Q: How does a binder cover a mostly helical surface where oily methionines and leucines lie among serines, threonines and histidines? That is the problem posed by this site on a RiboL-PSP-HEPN domain-containing protein from Gammaproteobacteria.

The target sequence is: MPYYYDLPEDQKTITKADLKSRSEGVQIEIMSVWFFQHYQDPVHQCPYNGREGGYQYIYGGPYDAGEELSDEFGEFIDEEIIEKLASELEDECTEWSGVSLPDDYDDYLINIAGSVADPYKDLLTSIENLRSMISMEFDENHQQTLFKMVFTSTITSMEAFLSEYFIGKIERESYSLRKFVETNTDFEKEKFSLSEVFDRRENIEKYAKEYLVDLLWHNLPKIRPIYKKALNIEFPESIGNLIKATHIRHDLVHRGGKSKEGKIITLHKSDVDDLINEVEKFAKHIEQAGTPEF

The starting 84-residue minibinder is: MSDPRFEFVEQFLDVLEKIVRNPDASEGVVEAAMEMVRREFFVTNKGVKKKLSKVLPPEQVRAILRDARREYAERMAFIRSLRQ

In silico complex, binder last:
């Protein structure tokens, strides 16, 4: 699967495979951009406990810069080069915090949003496995954990379907790509120099995909007009239950399985089964609406 | 550390182990369960929620997932050898 790194000055991207061939200076710039996209000095956003003499690493950490850079780039960039950047970062901060980033699914969606054979079939396979899981019997606590796992994964499967289906359409249909680019309000505000016009024109599909991988595909109110405008696909009239489920999923992932009020979220098998059925029905609607010739 | 997230994380790994060892679990179910754990730890670790590394180091989770996959593969290979 392709994975892209941002270049600092022209907002272009480079693949992992291409990174090995670049100069030391470019490699250091790419690593630095990546590092600050993921790590920060804890002084910026982490609570400090003066009584205990340290930061609360609520976004992850403490991290060692050299270790994190080696884990990400060690296959493609010489360790000597990594150590040069790590030494500079260590002079600035010795124990790094993670950053607060947009939704935790962005990197996952990028990794699965490549070439697509049949997103609907893939969803149905995932659903079959999820249904098999909720039928397994555990003690009360592990059963709740299983239901929470499957509930969360059901929303993730819906997001993967929506992104894979949309990206597949713009890959196969130049008309759909054009409609997406021409109707997307964020693209209406995009500016570039006249010297870039041929490069932008020739790489418009790549640019569109980069935008799409940054989307929050569970944000159905935002995704709905994108599907309508680019693909002429209407979402079902009633998506309220799916929207409610995304709020529950948020609490499961970000609040350790508790509501905003601190109450433990309890899921019954029927809650999970109903969500699976709603997602299957939703995906079937999209598939049918998007294949008028079939 | 007495973090509620740590207890939830331990329960995730316990459920994975139970699924991996369940004789009725298909390969698809086992792979899905391992992917669920991977998404909760490593997508979060690389994105928004690397704070779980204070509770359970990422390298330890990688080892747990690697061991779970090996255990399942060995069990399935053993079962196949009995069918000859």

A: It has to bury the nonpolar groups without stranding the polar ones away from water, and this three-helix binder meets the site mainly with helices 1 and 2. All structures and binding effects here are inferred by computation, not observed.

Q: The best design so far is our template, and mutations always refer to the binder. Its Glu59, in helix 3, lies near the like-charged target Glu67. What happens to predicted binding if we go with E59N?

A: Nothing really; it's roughly unchanged, so the template stays. The pose shifts and Asn59 makes a backbone hydrogen bond with target Tyr63. The charge repulsion apparently costs little.

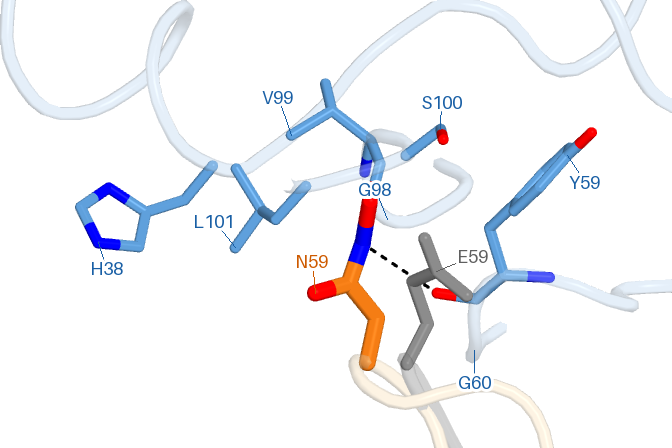
E59N near target His38, Tyr59 and Leu101, with the old side chain gray, the new one orange and target residues blue. Only one of the repeated predictions is pictured each time, with dashes for its possible hydrogen bonds; some don't hold up in repeat predictions, and the text doesn't count them.

Q: Binder Lys54, in helix 2, has no lasting contact with the target. Is K54H predicted to raise, lower or preserve binding?

A: Preserve it, and the template is unchanged. The pose shifts, but histidine finds no steady partner either, which probably explains the indifference.

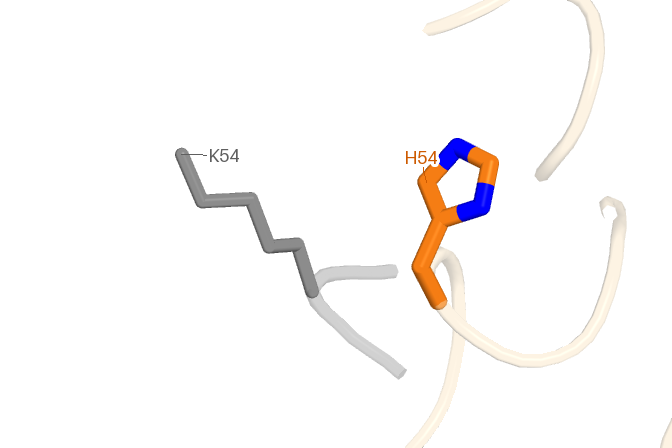
K54H, with no target residue close enough to draw.

Q: In binder helix 2, Ala33 grazes target Met133, while Val48 has no regular partner. Do A33I and V48M together reduce predicted binding?

A: No, binding holds, though neither is kept. In a different pose, Ile33 rests against target Met133 and Met48 stays unengaged. More nonpolar contact need not mean a better design.

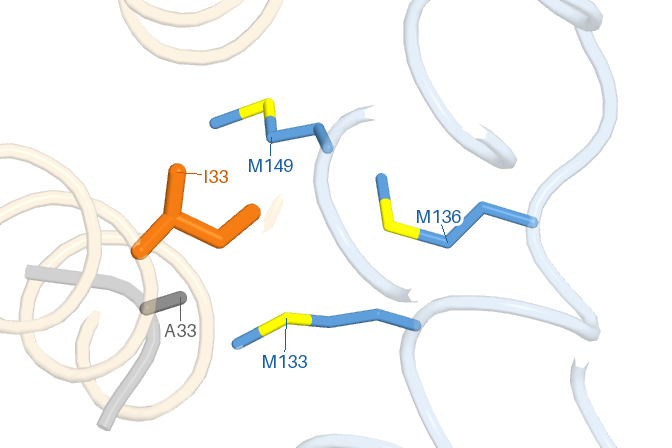
A33I beside target Met133, Met136 and Met149.

Q: Back to binder Glu59, near target Glu67. What happens if we go with E59D?

A: Predicted binding is about the same, and the template stays. The shorter acid has no steady contact, and a shifted pose brings binder Pro4 against target Arg255. With Glu, Asn and Asp ranking alike, charge here seems unimportant.

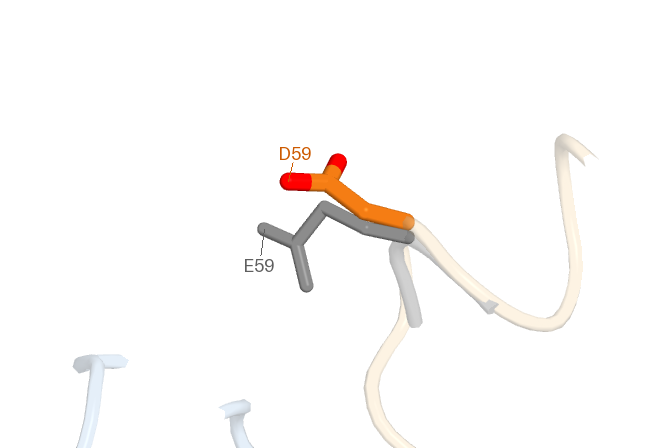
E59D, with no target residue within drawing range.

Q: Binder Lys46, in helix 2, makes no consistent contact. Does K46R raise, lower or preserve modelled binding?

A: It preserves it, and the template keeps lysine. The pose shifts and Arg46 only brushes target Tyr63, probably too lightly to matter.

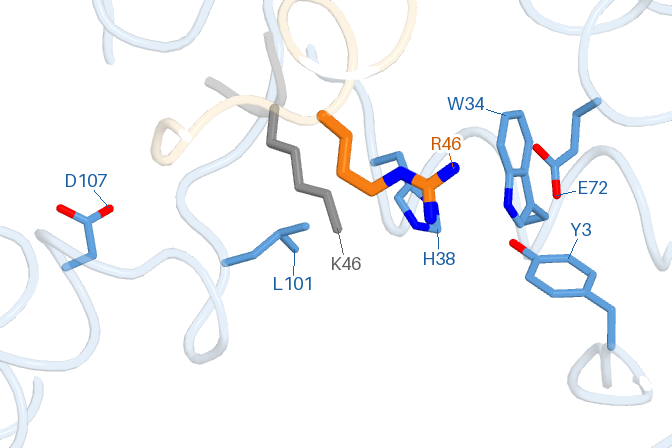
K46R with target Trp34, His38, Glu72 and Asp107.

Q: In binder helix 1, Val15 sits against target His142, Thr145 and Leu146, and Ile19 against target Met136 and Phe138. Do V15I and I19R reduce predicted binding?

A: Yes, sharply, and both are dropped. The mutant has no reliable pose to read contacts from. Arginine's charge on a nonpolar patch is a plausible cause, but the larger isoleucine could also crowd its neighbors.

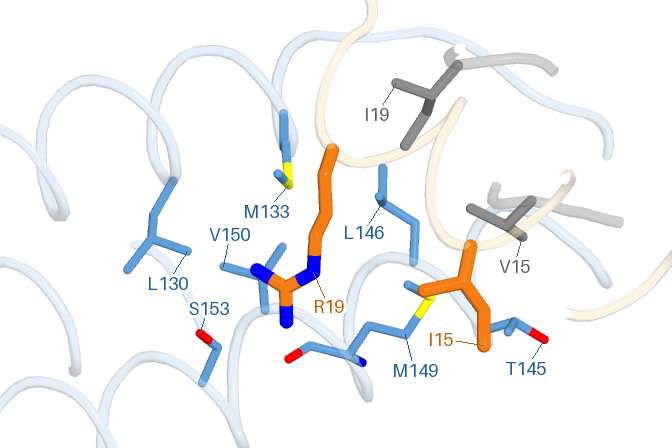
V15I and I19R with target Met133, Thr145, Leu146 and Met149.

Q: Another mutant changes that same Val15, along with binder Ala25, a loop residue skimming target Met136, the unengaged Lys54, and Glu59 near target Glu67. What happens with V15F, A25M, K54A and E59N?

A: Predicted binding gets much weaker, so the template stands. Again the binder cannot be placed with confidence. E59N alone is neutral and position 54 tolerates histidine, so suspicion falls on added bulk at 15 or 25, though neither is isolated.

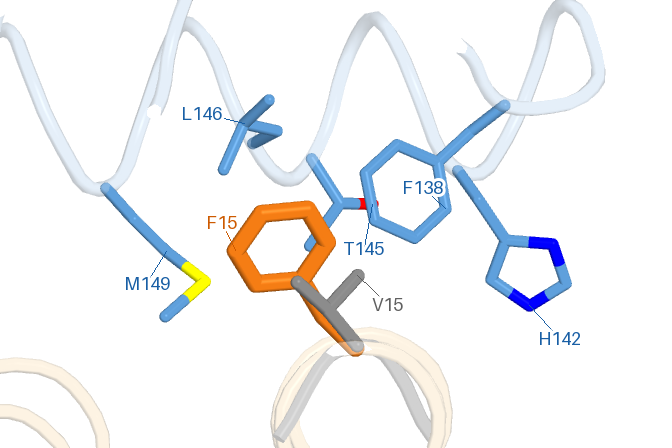
V15F among target Phe138, His142, Thr145, Leu146 and Met149.

Q: Binder Phe8, in helix 1, leans on target Lys148, while binder Glu31, in helix 2, lacks a steady partner. Do F8Y and E31M raise, lower or preserve predicted binding?

A: They raise it, and this mutant becomes the template. The pose is different, yet Tyr8 still leans on target Lys148 and Met31 gains no lasting contact. The contacts don't explain the gain or show which mutation supplies it.

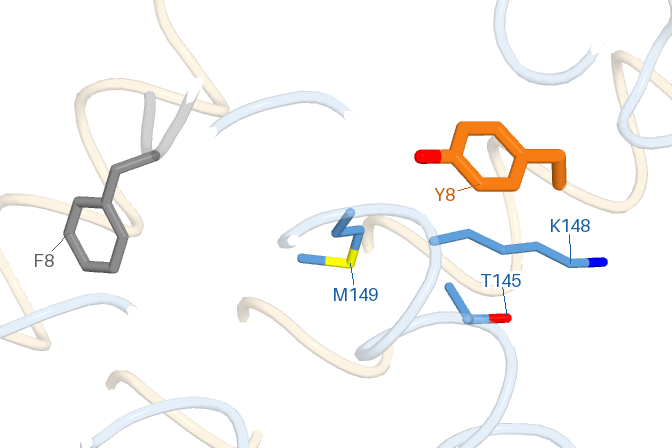
F8Y beside target Thr145, Lys148 and Met149.

Q: Binder Gly47, in helix 2, also has no stable contact. Does G47Y reduce predicted binding?

A: No, it increases it, and Tyr47 joins the template. The binder sits differently, but the tyrosine doesn't steadily touch the target. Replacing flexible glycine may stabilize the helix, which would be an indirect benefit.

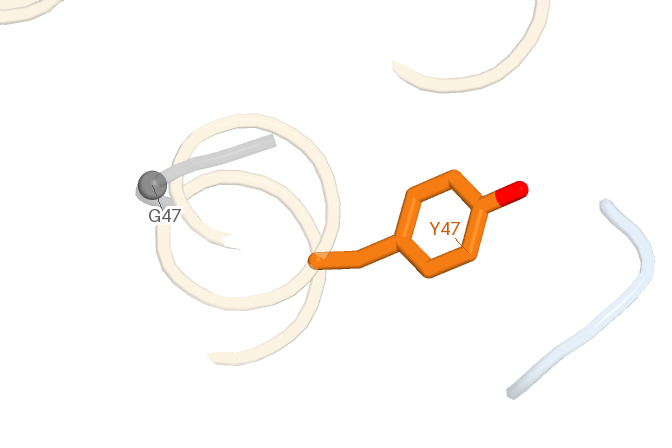
G47Y, with no target residue near enough to show.

Q: Binder Met36, in helix 2, lies against target Met133, Met149 and Ser153, while binder Arg69, in helix 3, is unengaged. What happens if we go with M36W and R69K?

A: Modelled binding gets far weaker, and neither is kept. Trp36 touches target Asn129, Leu130, Met133 and Ser153 but loses Met149, and Lys69 remains unengaged. The shifted pose brings binder Arg38 and Arg39 onto target Tyr108 and lets binder Glu40 hydrogen-bond to target Thr156. Despite those additions, the rigid indole may fit worse than pliable methionine, although R69K could contribute.

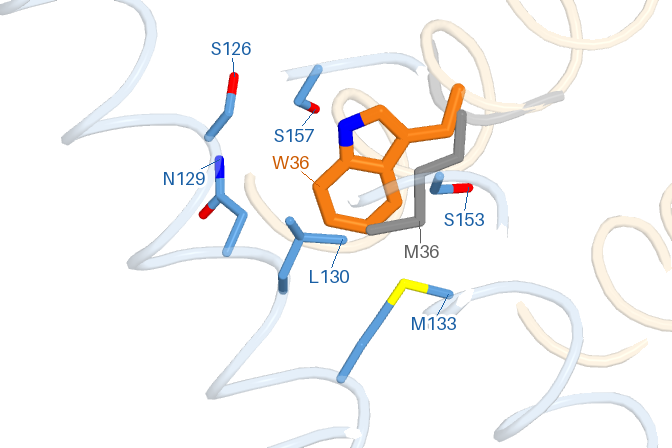
M36W with target Asn129, Leu130, Met133 and Ser153.

Q: In template helix 1, Asp14 grazes target His142, Lys18 rests on target Phe138 and His142, and Ile19 on target Met133 and Met136. The binder's terminal Gln84 has no steady contact. Do D14Y, K18R, I19M and Q84Y raise, lower or preserve predicted binding?

A: They lower it greatly, and all are dropped. No trustworthy pose emerges. Both mutants that replace Ile19 fare badly, suggesting that its branched, nonpolar shape matters, but each carries other changes.

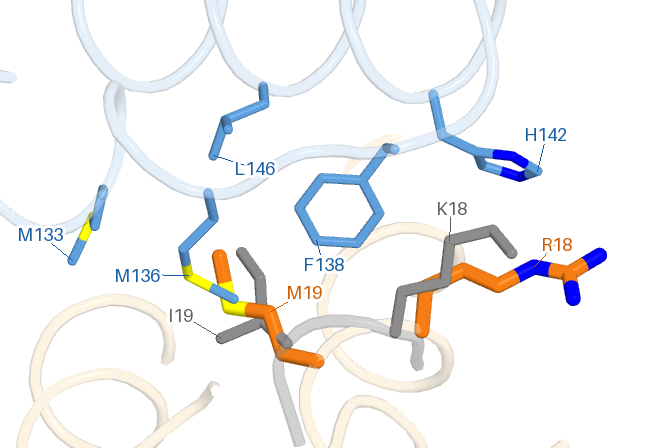
K18R and I19M near target Met133, Met136, Phe138 and His142.

Q: Binder Arg62, in helix 3, has no regular partner on the target. Does R62G reduce predicted binding?

A: Yes, by a lot, so arginine stays. The pose is different, and Gly62 has no partner either, so direct contacts offer no explanation. Glycine may loosen a helix that supports the binding face.

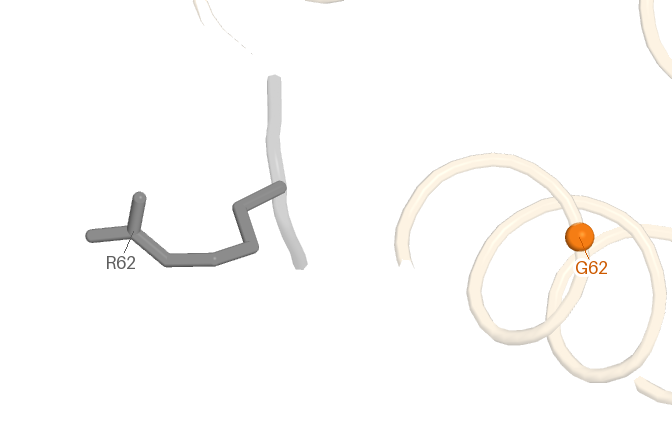
R62G, with no target residue close enough to appear.

Q: Binder Val15 now touches target His142, Thr145, Leu146 and Met149, and binder Lys18 touches target Phe138 and His142. Binder Ala32, in helix 2, skims target Met133, and binder Arg69 is unengaged. What happens with V15W, K18I, A32S and R69Q?

A: Predicted binding gets much weaker, and the template stands. In a different pose, Trp15 lies on target Thr145, Lys148, Met149 and Leu252, Ile18 on target Thr145, and Ser32 on target Met133, with Gln69 still unengaged. Positions 15 and 18 thus give up target Phe138, His142 and Leu146. Tryptophan may be too large for valine's place, consistent with the other mutants that enlarge it, though none does so alone.

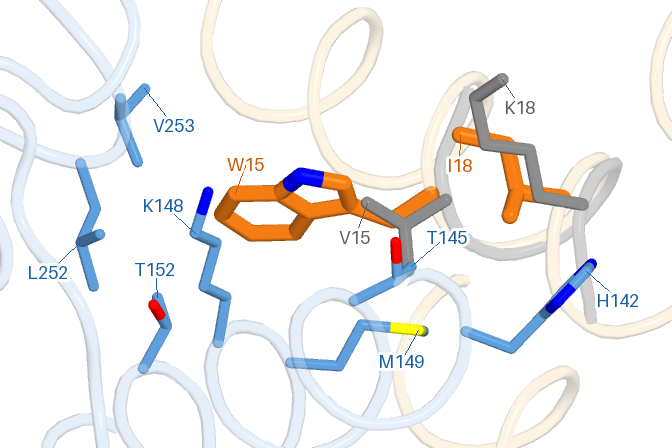
V15W and K18I with target His142, Thr145, Lys148, Met149 and Leu252.

Q: Binder Ala73, in helix 3, makes no lasting contact. Does A73R raise, lower or preserve computed binding?

A: It lowers it substantially, and the mutant is set aside. Arg73 lies against target Tyr3 and Tyr4 and hydrogen-bonds to the latter's backbone. These contacts come with a different pose, which may suit the rest of the interface less well.

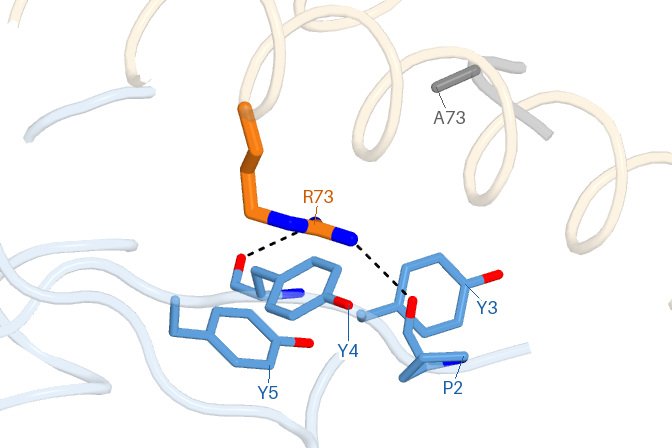
A73R beside target Pro2, Tyr3, Tyr4 and Tyr5.

Q: In binder helix 2, Ala32 skims target Met133 and Glu40 skims target Val253. Binder Phe42, in the same helix, and Ala73 have no steady partners. Do A32Q, E40Q, F42Y and A73R reduce predicted binding?

A: No, they increase it greatly, and all four enter the template. Gln32 hydrogen-bonds to target Ser126 and Asn129 while lying against Ser126, Leu130 and Met133. Gln40 hydrogen-bonds to the backbone of target Val253, and Tyr42 meets target Tyr105. The shifted pose also lets binder Tyr8 hydrogen-bond to the backbone of target Leu252.

Glutamine plausibly suits this mixed surface because its methylenes cover nonpolar atoms while its amide satisfies polar ones. Arg73 has no steady contact here and is unfavorable alone, so the helix 2 changes probably drive the gain, but their shares can't be separated.

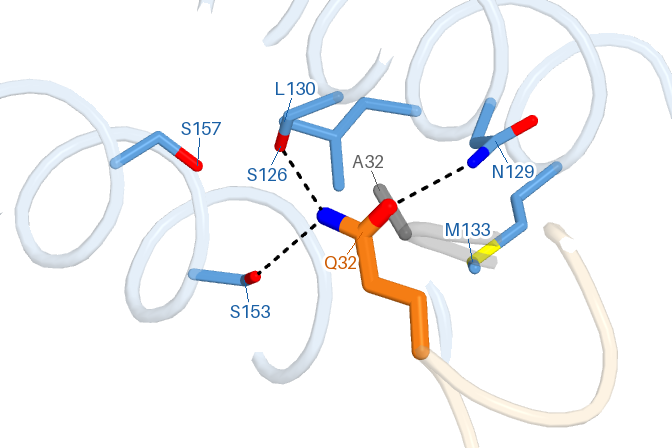
A32Q among target Ser126, Asn129, Leu130 and Met133.

Q: Besides that hydrogen bond, binder Tyr8 rests on target Leu252, Gly256 and Gly257. Binder Tyr42 touches target Tyr105, neighboring binder Val43 touches target Val253, and Ile64 in binder helix 3 is unengaged. What happens if we go with Y8F, Y42R, V43I and I64L?

A: Predicted binding gets far weaker, so none is kept. Phe8 touches target Lys148 and Gly256 without the hydrogen bond. Arg42 merely brushes target Tyr105 and nearby residues, and neither Ile43 nor Leu64 holds a contact. As the pose shifts, binder Phe6, Gln40 and Lys46 settle against target Ile58, Val253 and Tyr63 respectively, while binder Gln32 loses target Leu130. The lost hydroxyl, aromatic pairing and valine fit may all contribute.

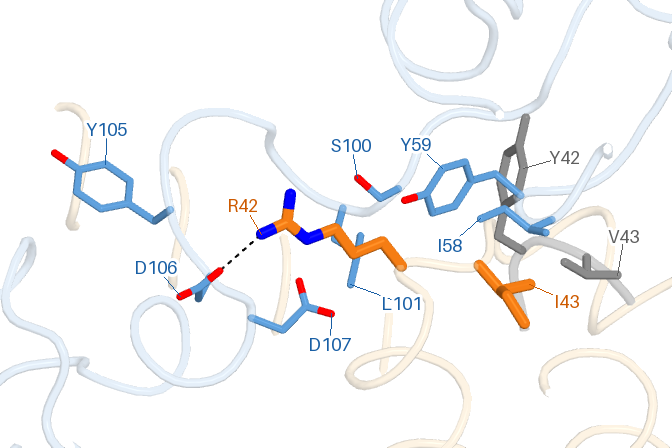
Y42R and V43I near target Tyr59, Leu101, Tyr105 and Asp106.

Q: Which design ranks highest overall?

A: The one carrying F8Y, E31M, A32Q, E40Q, F42Y, G47Y and A73R. It is predicted to bind far better than the start, with a confidently modelled interface.

Its sequence is: MSDPRFEYVEQFLDVLEKIVRNPDASEGVVMQAMEMVRRQFYVTNKYVKKKLSKVLPPEQVRAILRDARREYRERMAFIRSLRQ

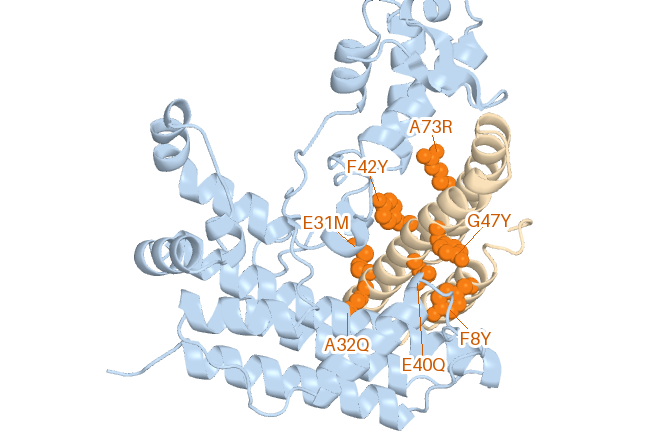
The whole final complex, with the target pale blue, the binder pale orange and side chains that differ from the start as orange spheres.

Q: What does this target want from a binder?

A: The predictions favor a closely fitted nonpolar center. Binder Phe12, Val15, Ile19, Val29 and Met36 cover the patch around target Met133, Met136, Leu146 and Met149, flanked by binder Lys18 on target Phe138 and His142, and binder Arg39 on target Thr156.

Around that center, they favor neutral hydrogen-bonding side chains: glutamine at 32 for target Ser126 and Asn129, and tyrosine at 8 and glutamine at 40 for the backbone of target Leu252 and Val253. An aromatic ring at 42 meets target Tyr105, and a compact valine at 43 meets target Val253.

They disfavor extra bulk at 15 and 36, replacing Ile19, and arginine at 42, although those warnings all come from combined mutations. They also disfavor glycine at helical positions 47 and 62, even though neither has a steady contact with the target.